# Mutating a minibinder against plant glutamate synthase

The binder covered a largely hydrophobic patch of β-strands on ferredoxin-dependent glutamate synthase from flowering plants. Loops bearing valines, prolines and tyrosines bordered the patch, as did a helix with several charged side chains.

Target sequence: MTSIPWGLLNEWASKEGLPSLEKSSTGIGMVFLPKDEIFKDEAKAVITKTFKNEGVEVLGWRPVPVNTNVVGYYAKETMPNIQQVLVKVPKEENADDIERELYICRKLVEKASKSEVWQDELYFVLCQIKL

Starting binder, 90 residues: DHQRVRVAVGLGSNKGKLLAMKILVALWKEAKKKGDKDNALLYKLFAIAFRQQVVRDFKEEAKERGEPGKFTPDEQKLIDDFDKLIAQMN

Predicted starting complex, target first:
Amino acid sequence: MTSIPWGLLNEWASKEGLPSLEKSSTGIGMVFLPKDEIFKDEAKAVITKTFKNEGVEVLGWRPVPVNTNVVGYYAKETMPNIQQVLVKVPKEENADDIERELYICRKLVEKASKSEVWQDELYFVLCQIKL
Amino acid sequence: DHQRVRVAVGLGSNKGKLLAMKILVALWKEAKKKGDKDNALLYKLFAIAFRQQVVRDFKEEAKERGEPGKFTPDEQKLIDDFDKLIAQMN
């Protein structure tokens, strides 16, 4: 598996006023968010709070531009808001512990989202970035 | 109307997972066409990671059913569909 394009991510971090990303403690996720702007903000808040309670800091959100004319086969009304979330995980955890922690974070977000009207509109994939 | 919006990106629905993978492949194709190598790589890595995550979730669900290592036909079909889609990203 080829490595993560750190140059791209560090350009984003610089524009956001963040220091260079630490490869050993940075995770990235692809998040499919609700279309409604209020629900989108609520979903982001649930993610950020849940991750923080688990010791995982949300560094920020990187937009994923979606050209609906090119993607083509989805109705525009059902196309999700897509963003990447960058996170910092504790440095002391080994790779297996970090993977387990990110799995737990995802499951806790799912649990915290169960009572929300938008729960079926939120989905995400988390990756630990390795050298 | 309303049901379609929920199914398009639902957590836990196989239809929503398949749609999310199709979106990842489409994003990869667009990035490749534009010569955007870095974003294309990210979308491909996410597609691979998504498959691994779904397989992990299905394995846990199989254990909870008392049938470790045994996917349902619908689960197996989703994995097969994922593999076909990922194969387009070469």

The binder's first helix lay across target Met30, Phe32 and the loop from Val64 to Tyr74. Its second ran from the target's N-terminus, over Val125 and Cys127, to Arg106, while a binder loop met target Asp120.

All structures and binding effects here are model predictions, and experiments might show otherwise. Each mutant was made from the best binder so far, called the parent, and compared with it.

## Leu19Ile and Ala49Lys

Leu19Ile with Ala49Lys left predicted affinity about the same. Ile19, in the first helix, rested on target Tyr74 as leucine had. Lys49, in the second, stayed against target Cys127 and added a salt bridge to Glu99, while binder Leu45 lost target Ile4. The new charge pair brought no evident net benefit, and the starting design remained the parent.

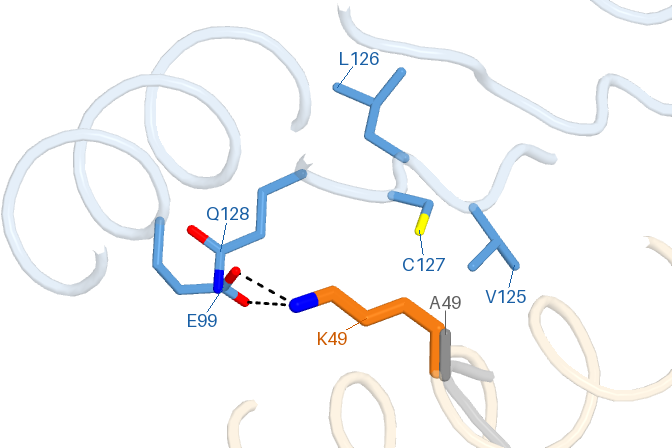
Ala49Lys near target Glu99 and Cys127, with the old side chain gray, the new one orange and target residues blue. These views use one predicted model apiece and draw its polar contacts as dashes; the description keeps to bonds found in a majority of the models.

## Gly10Met and Leu42Asp

Computed binding went down sharply with Gly10Met and Leu42Asp. In the binder's loop, Met10 leaned on target Asp120 but lacked glycine's backbone hydrogen bond to it. In the second helix, Asp42 traded leucine's packing on target Ile4 and Pro5 for a salt bridge to Arg62 and a hydrogen bond to Gln84. Packing on target Tyr74, Val71 and Gln84 was lost elsewhere. Stripping water from a carboxylate is costly, and glycine allows unusual backbone shapes, so either mutation could have been responsible. Both were discarded.

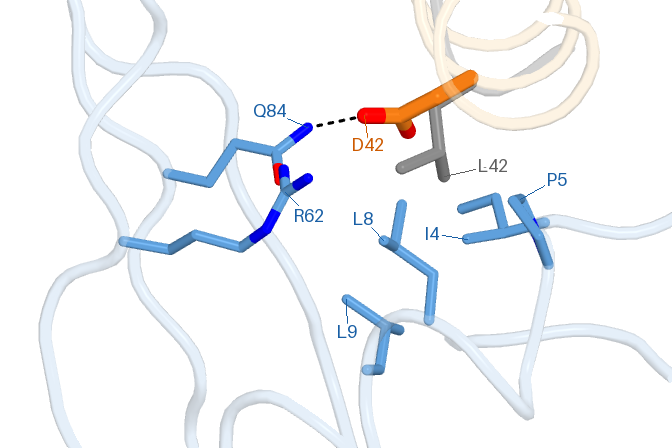
Leu42Asp among target Ile4, Pro5, Arg62 and Gln84.

## Glu30Phe and Tyr43His

The Glu30Phe, Tyr43His mutant was predicted to bind about as tightly as the parent. Phe30, in the first helix, took over glutamate's contact with target Val70. Tyr43, in the second, had packed against target Met30 and Val64, which the smaller histidine only grazed. The effects may have been small or may have cancelled, and neither mutation was kept.

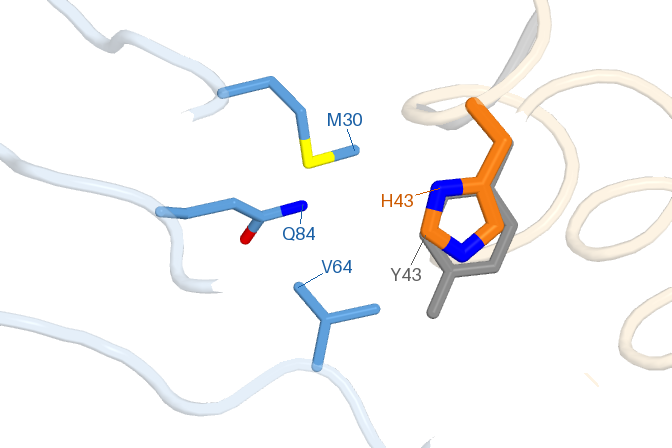
Tyr43His beside target Met30, Val64 and Gln84.

## Glu30Asp

Glu30Asp alone made little difference to computed binding. The shorter acid still reached target Val70, although binder Ala26 lost target Val71. Since phenylalanine had also reached Val70, this contact seemed undemanding about chemistry. The parent was unchanged.

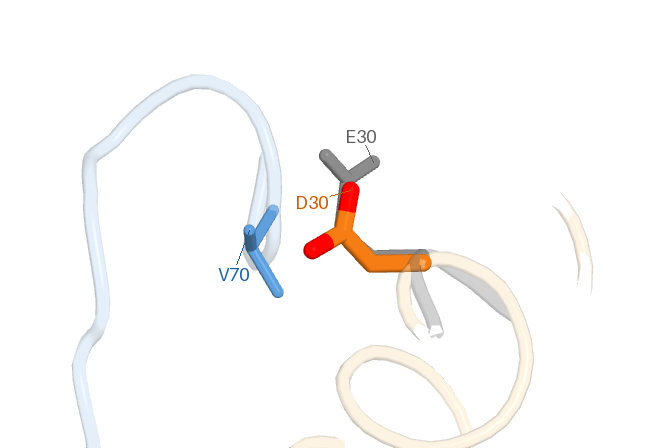
Glu30Asp next to target Val70.

## Leu45Phe and Phe50Met

Predicted affinity rose with Leu45Phe and Phe50Met, both in the second helix. Leu45 had touched target Met1 and Ile4, whereas Phe45 spanned Ile4 and Cys127. Met50 kept the old ring's contacts with target Tyr123 and Val125 and added Phe32. Meanwhile, binder Phe46 lost target Cys127, and Gln53 lost its hydrogen bond to target Tyr123.

A broad ring at one site and a flexible chain at the other may have fitted the hydrophobic strands better, though their separate shares were unknown. This mutant became the parent.

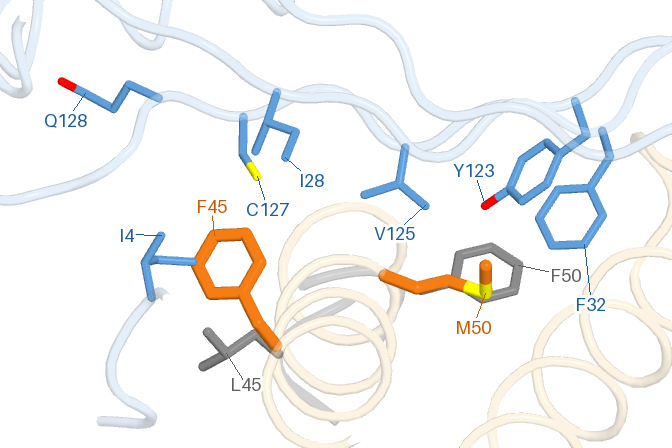
Leu45Phe and Phe50Met with target Ile4, Phe32, Tyr123, Val125 and Cys127.

## Leu11Asn and Lys17Met

With Leu11Asn and Lys17Met, predicted affinity held steady. Leu11 had packed on target Glu121 and Leu122 and formed a backbone hydrogen bond with Asp120, while Asn11 merely brushed that region. In the first helix, Met17 lay against target Tyr123 as lysine had, suggesting that the contact needed no charge. Binder Met50 lost target Phe32. The contacts did not explain why these losses cost so little, and the pair was set aside.

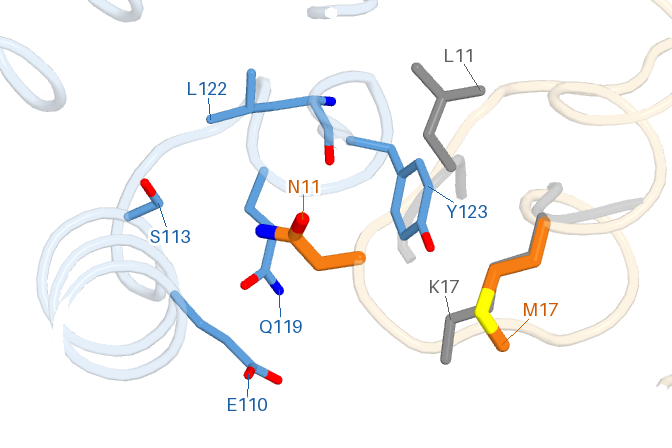
Leu11Asn and Lys17Met near target Leu122 and Tyr123, with the old binder overlaid on the new pose.

## Gly10Leu and Asp57Ser

Gly10Leu with Asp57Ser was expected to reduce affinity. Position 10 only skimmed the target, at Asp120 before and Leu122 after. Asp57, in the second helix, had formed salt bridges with target Arg106 and Lys107, but serine made no lasting contact. The binder shifted, and its Gln53 also let go of Arg106. Losing the acid beside this basic patch was a plausible cause, although both mutants that replaced Gly10 had fared poorly. The parent was retained.

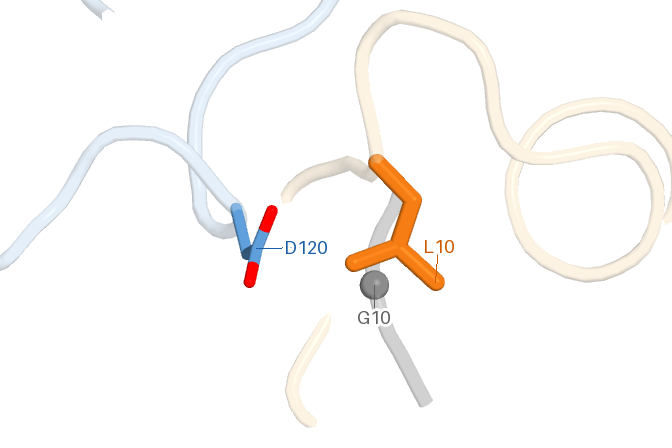
Gly10Leu near target Asp120.

## Val7Pro

Val7Pro was predicted to bind more tightly. Valine, in the binder's loop, had only glancing contact with target Asp120, and proline had no stable partner at all. Elsewhere, binder Phe46 gained target Val125 and Ala49 gained Cys127, while binder Ile23 and Leu42 lost target Pro80 and Pro5, respectively. Proline restricts the backbone, so it may have acted indirectly by changing how the binder settled. This mutant became the new parent.

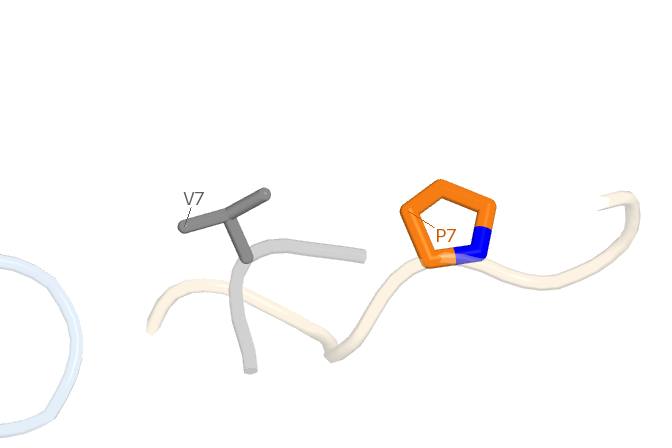
Val7Pro, with the old binder overlaid on the new pose and no target residue near enough to draw.

## Leu11Met and Leu41Ala

Computed binding hardly moved with Leu11Met and Leu41Ala. Met11 preserved the backbone bond to target Asp120 and extended its packing from Glu121 to Phe32, Leu122 and Tyr123. Position 41, in the second helix, skimmed target Ser3 and Pro5 as either residue. Position 11 had now lost and gained contacts without an evident effect, so it appeared tolerant. Neither mutation was adopted.

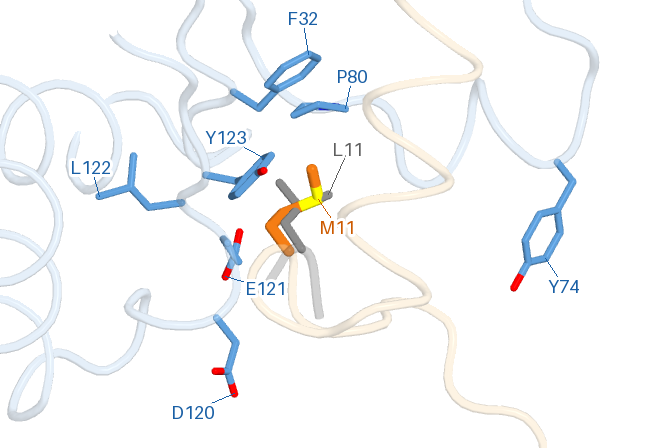
Leu11Met among target Phe32, Asp120, Glu121, Leu122 and Tyr123.

## Ile23Phe and Gln53Trp

Predicted affinity fell with Ile23Phe and Gln53Trp. In the first helix, Phe23 kept target Met79 but exchanged Phe32 and Tyr74 for Val71. In the second, Gln53 had hydrogen-bonded to target Arg106 and the backbones of Phe124 and Leu126. Tryptophan packed widely there, reaching Leu102 and Tyr103, but made none of those bonds. Binder Lys17 and Ala20 also lost target Tyr123.

Covering backbone groups without bonding to them may have been costly, though Phe23 could have contributed. The pair was dropped.

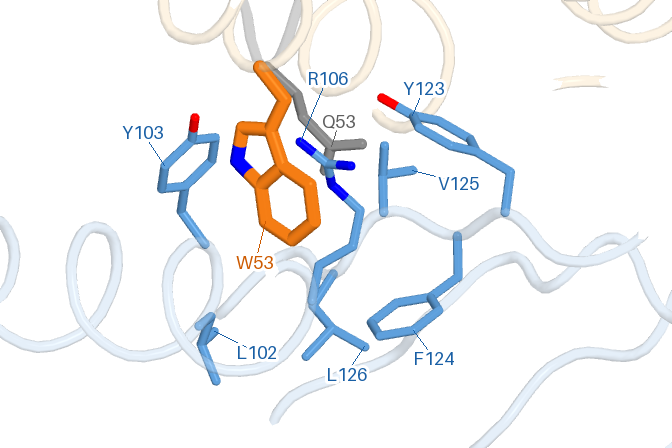
Gln53Trp against target Tyr103, Arg106, Phe124 and Leu126.

## Leu19Tyr

Leu19Tyr had no clear effect on predicted affinity. Leucine had rested on target Tyr73 and Tyr74, whereas tyrosine touched Ala75 and hydrogen-bonded to Thr78. One set of loop contacts apparently substituted for another, and the parent stayed.

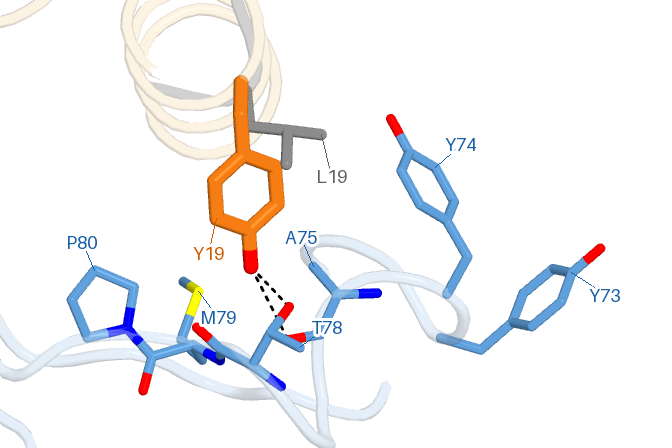
Leu19Tyr beside target Tyr73, Tyr74, Ala75 and Thr78.

## Phe45Tyr and Gln53Tyr

The Phe45Tyr, Gln53Tyr mutant was predicted to bind more weakly. Tyr45 left target Ile4 and Cys127 to touch Thr2 and hydrogen-bond to the Ser3 backbone. Tyr53 packed on target Tyr103, Arg106 and Val125 and kept the bond to Leu126, but lost those to Arg106 and Phe124.

Both rings tried at position 53 thus accompanied a decline, which suggested that glutamine's amide, able to donate and accept hydrogen bonds, suited the site. Neither ring was tested alone, however, and the loss of hydrophobic packing at position 45 might also have mattered. These mutations were not kept.

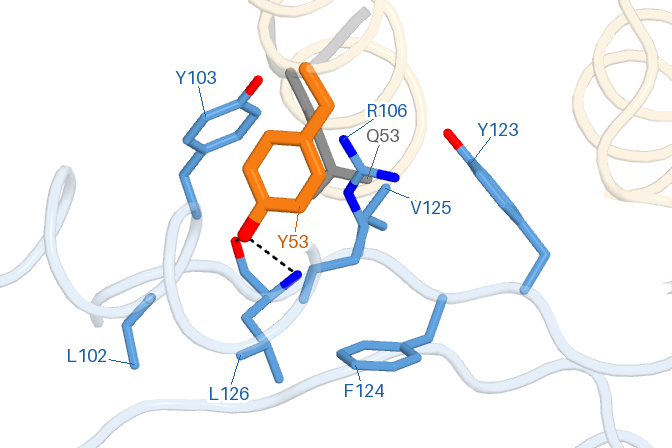
Gln53Tyr near target Tyr103, Arg106, Phe124 and Leu126.

## Lys22Val and Leu41Trp

Lys22Val with Leu41Trp left computed binding essentially level. Val22, in the first helix, gave up lysine's contact with target Tyr73. Trp41 covered target Thr2 through Pro5, where leucine had scarcely reached, but binder Phe45 lost target Ile4, and packing on Tyr74 and Tyr103 also slipped. Any gain at the target's N-terminus may have been offset, and the parent was unchanged.

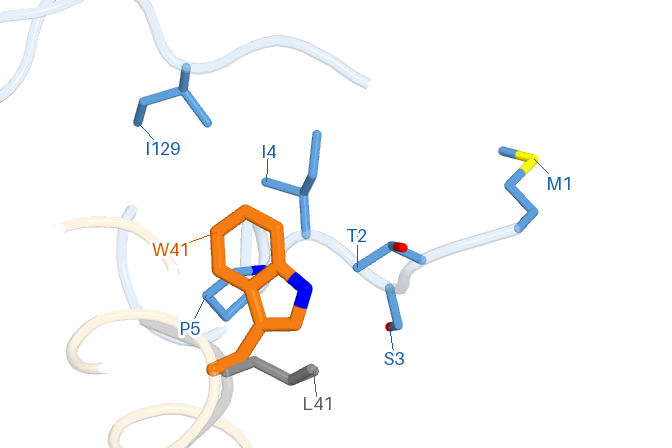
Leu41Trp along target Thr2, Ser3, Ile4 and Pro5.

## Glu30Asp in the later parent

Glu30Asp was again expected to leave affinity much as it was. This time aspartate moved off target Val70 and hydrogen-bonded to Asn67 and Asn69, while binder Leu27 picked up Val70. Such bonds may do little more than replace bonds to water. Glutamate was retained.

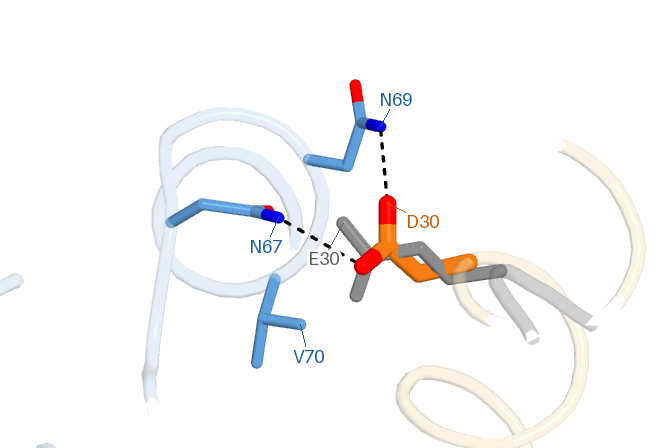
Glu30Asp with target Asn67, Asn69 and Val70.

## Leu19Met

Predicted affinity was similar after Leu19Met, which was not carried forward. Methionine kept target Tyr73 and lost Tyr74. Together with the isoleucine and tyrosine mutants, this suggested that the site accepted varied bulky side chains.

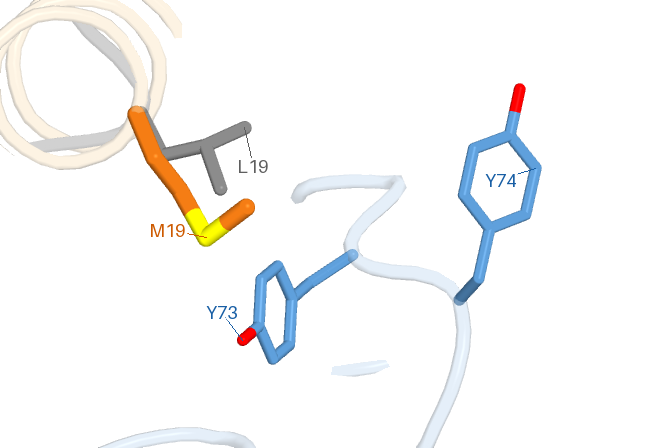
Leu19Met beside target Tyr73 and Tyr74.

## Met50Ala

Met50Ala made no appreciable difference to computed binding, and the parent stood. Alanine still touched target Val125 but lost Tyr123, and binder Phe46 lost Val125. Methionine's long chain therefore seemed dispensable. The earlier gain may have come from Phe45 or from removing the Phe50 ring.

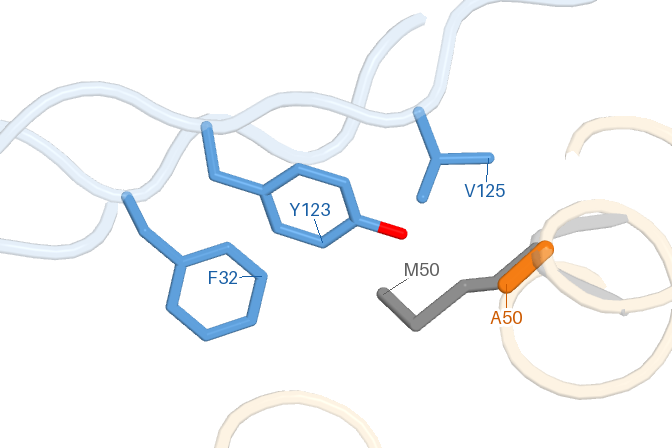
Met50Ala near target Phe32, Tyr123 and Val125.

## What the target asked of a binder

The best design carried Val7Pro, Leu45Phe and Phe50Met. It had a confidently modelled interface and was predicted to bind far more tightly than the starting binder.

Final sequence: DHQRVRPAVGLGSNKGKLLAMKILVALWKEAKKKGDKDNALLYKFFAIAMRQQVVRDFKEEAKERGEPGKFTPDEQKLIDDFDKLIAQMN

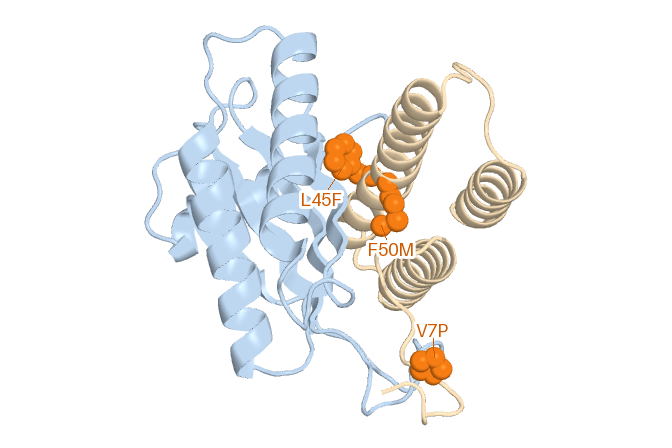
The final complex, with the target pale blue, the binder pale orange and side chains that differ from the start as orange spheres.

The predictions favored hydrophobic cover over the target's strands. Binder Phe46 sat on target Ile28, Gly29, Met30, Gln84 and Val125, and Phe45 bridged target Ile4 and Cys127. Binder Ala20, Ile23, Leu24, Leu27 and Tyr43 covered target Met30, Phe32, Val64 and nearby loop residues, though most of these binder positions were never varied. Proline was favored at binder position 7, away from direct contact.

Around target Arg106, the predictions favored polar partners: an amide at binder position 53 that also bonded to the strand backbone, and an acid at 57. Binder positions 11, 17, 19, 30, 41 and 50 appeared permissive, and extra contacts alone did not ensure a gain.

Computed binding was weaker in mutants with a ring at 53, serine at 57, aspartate at 42, phenylalanine at 23, tyrosine at 45 or a bulky replacement for Gly10. Each was tested only as part of a pair, so these are provisional choices to avoid.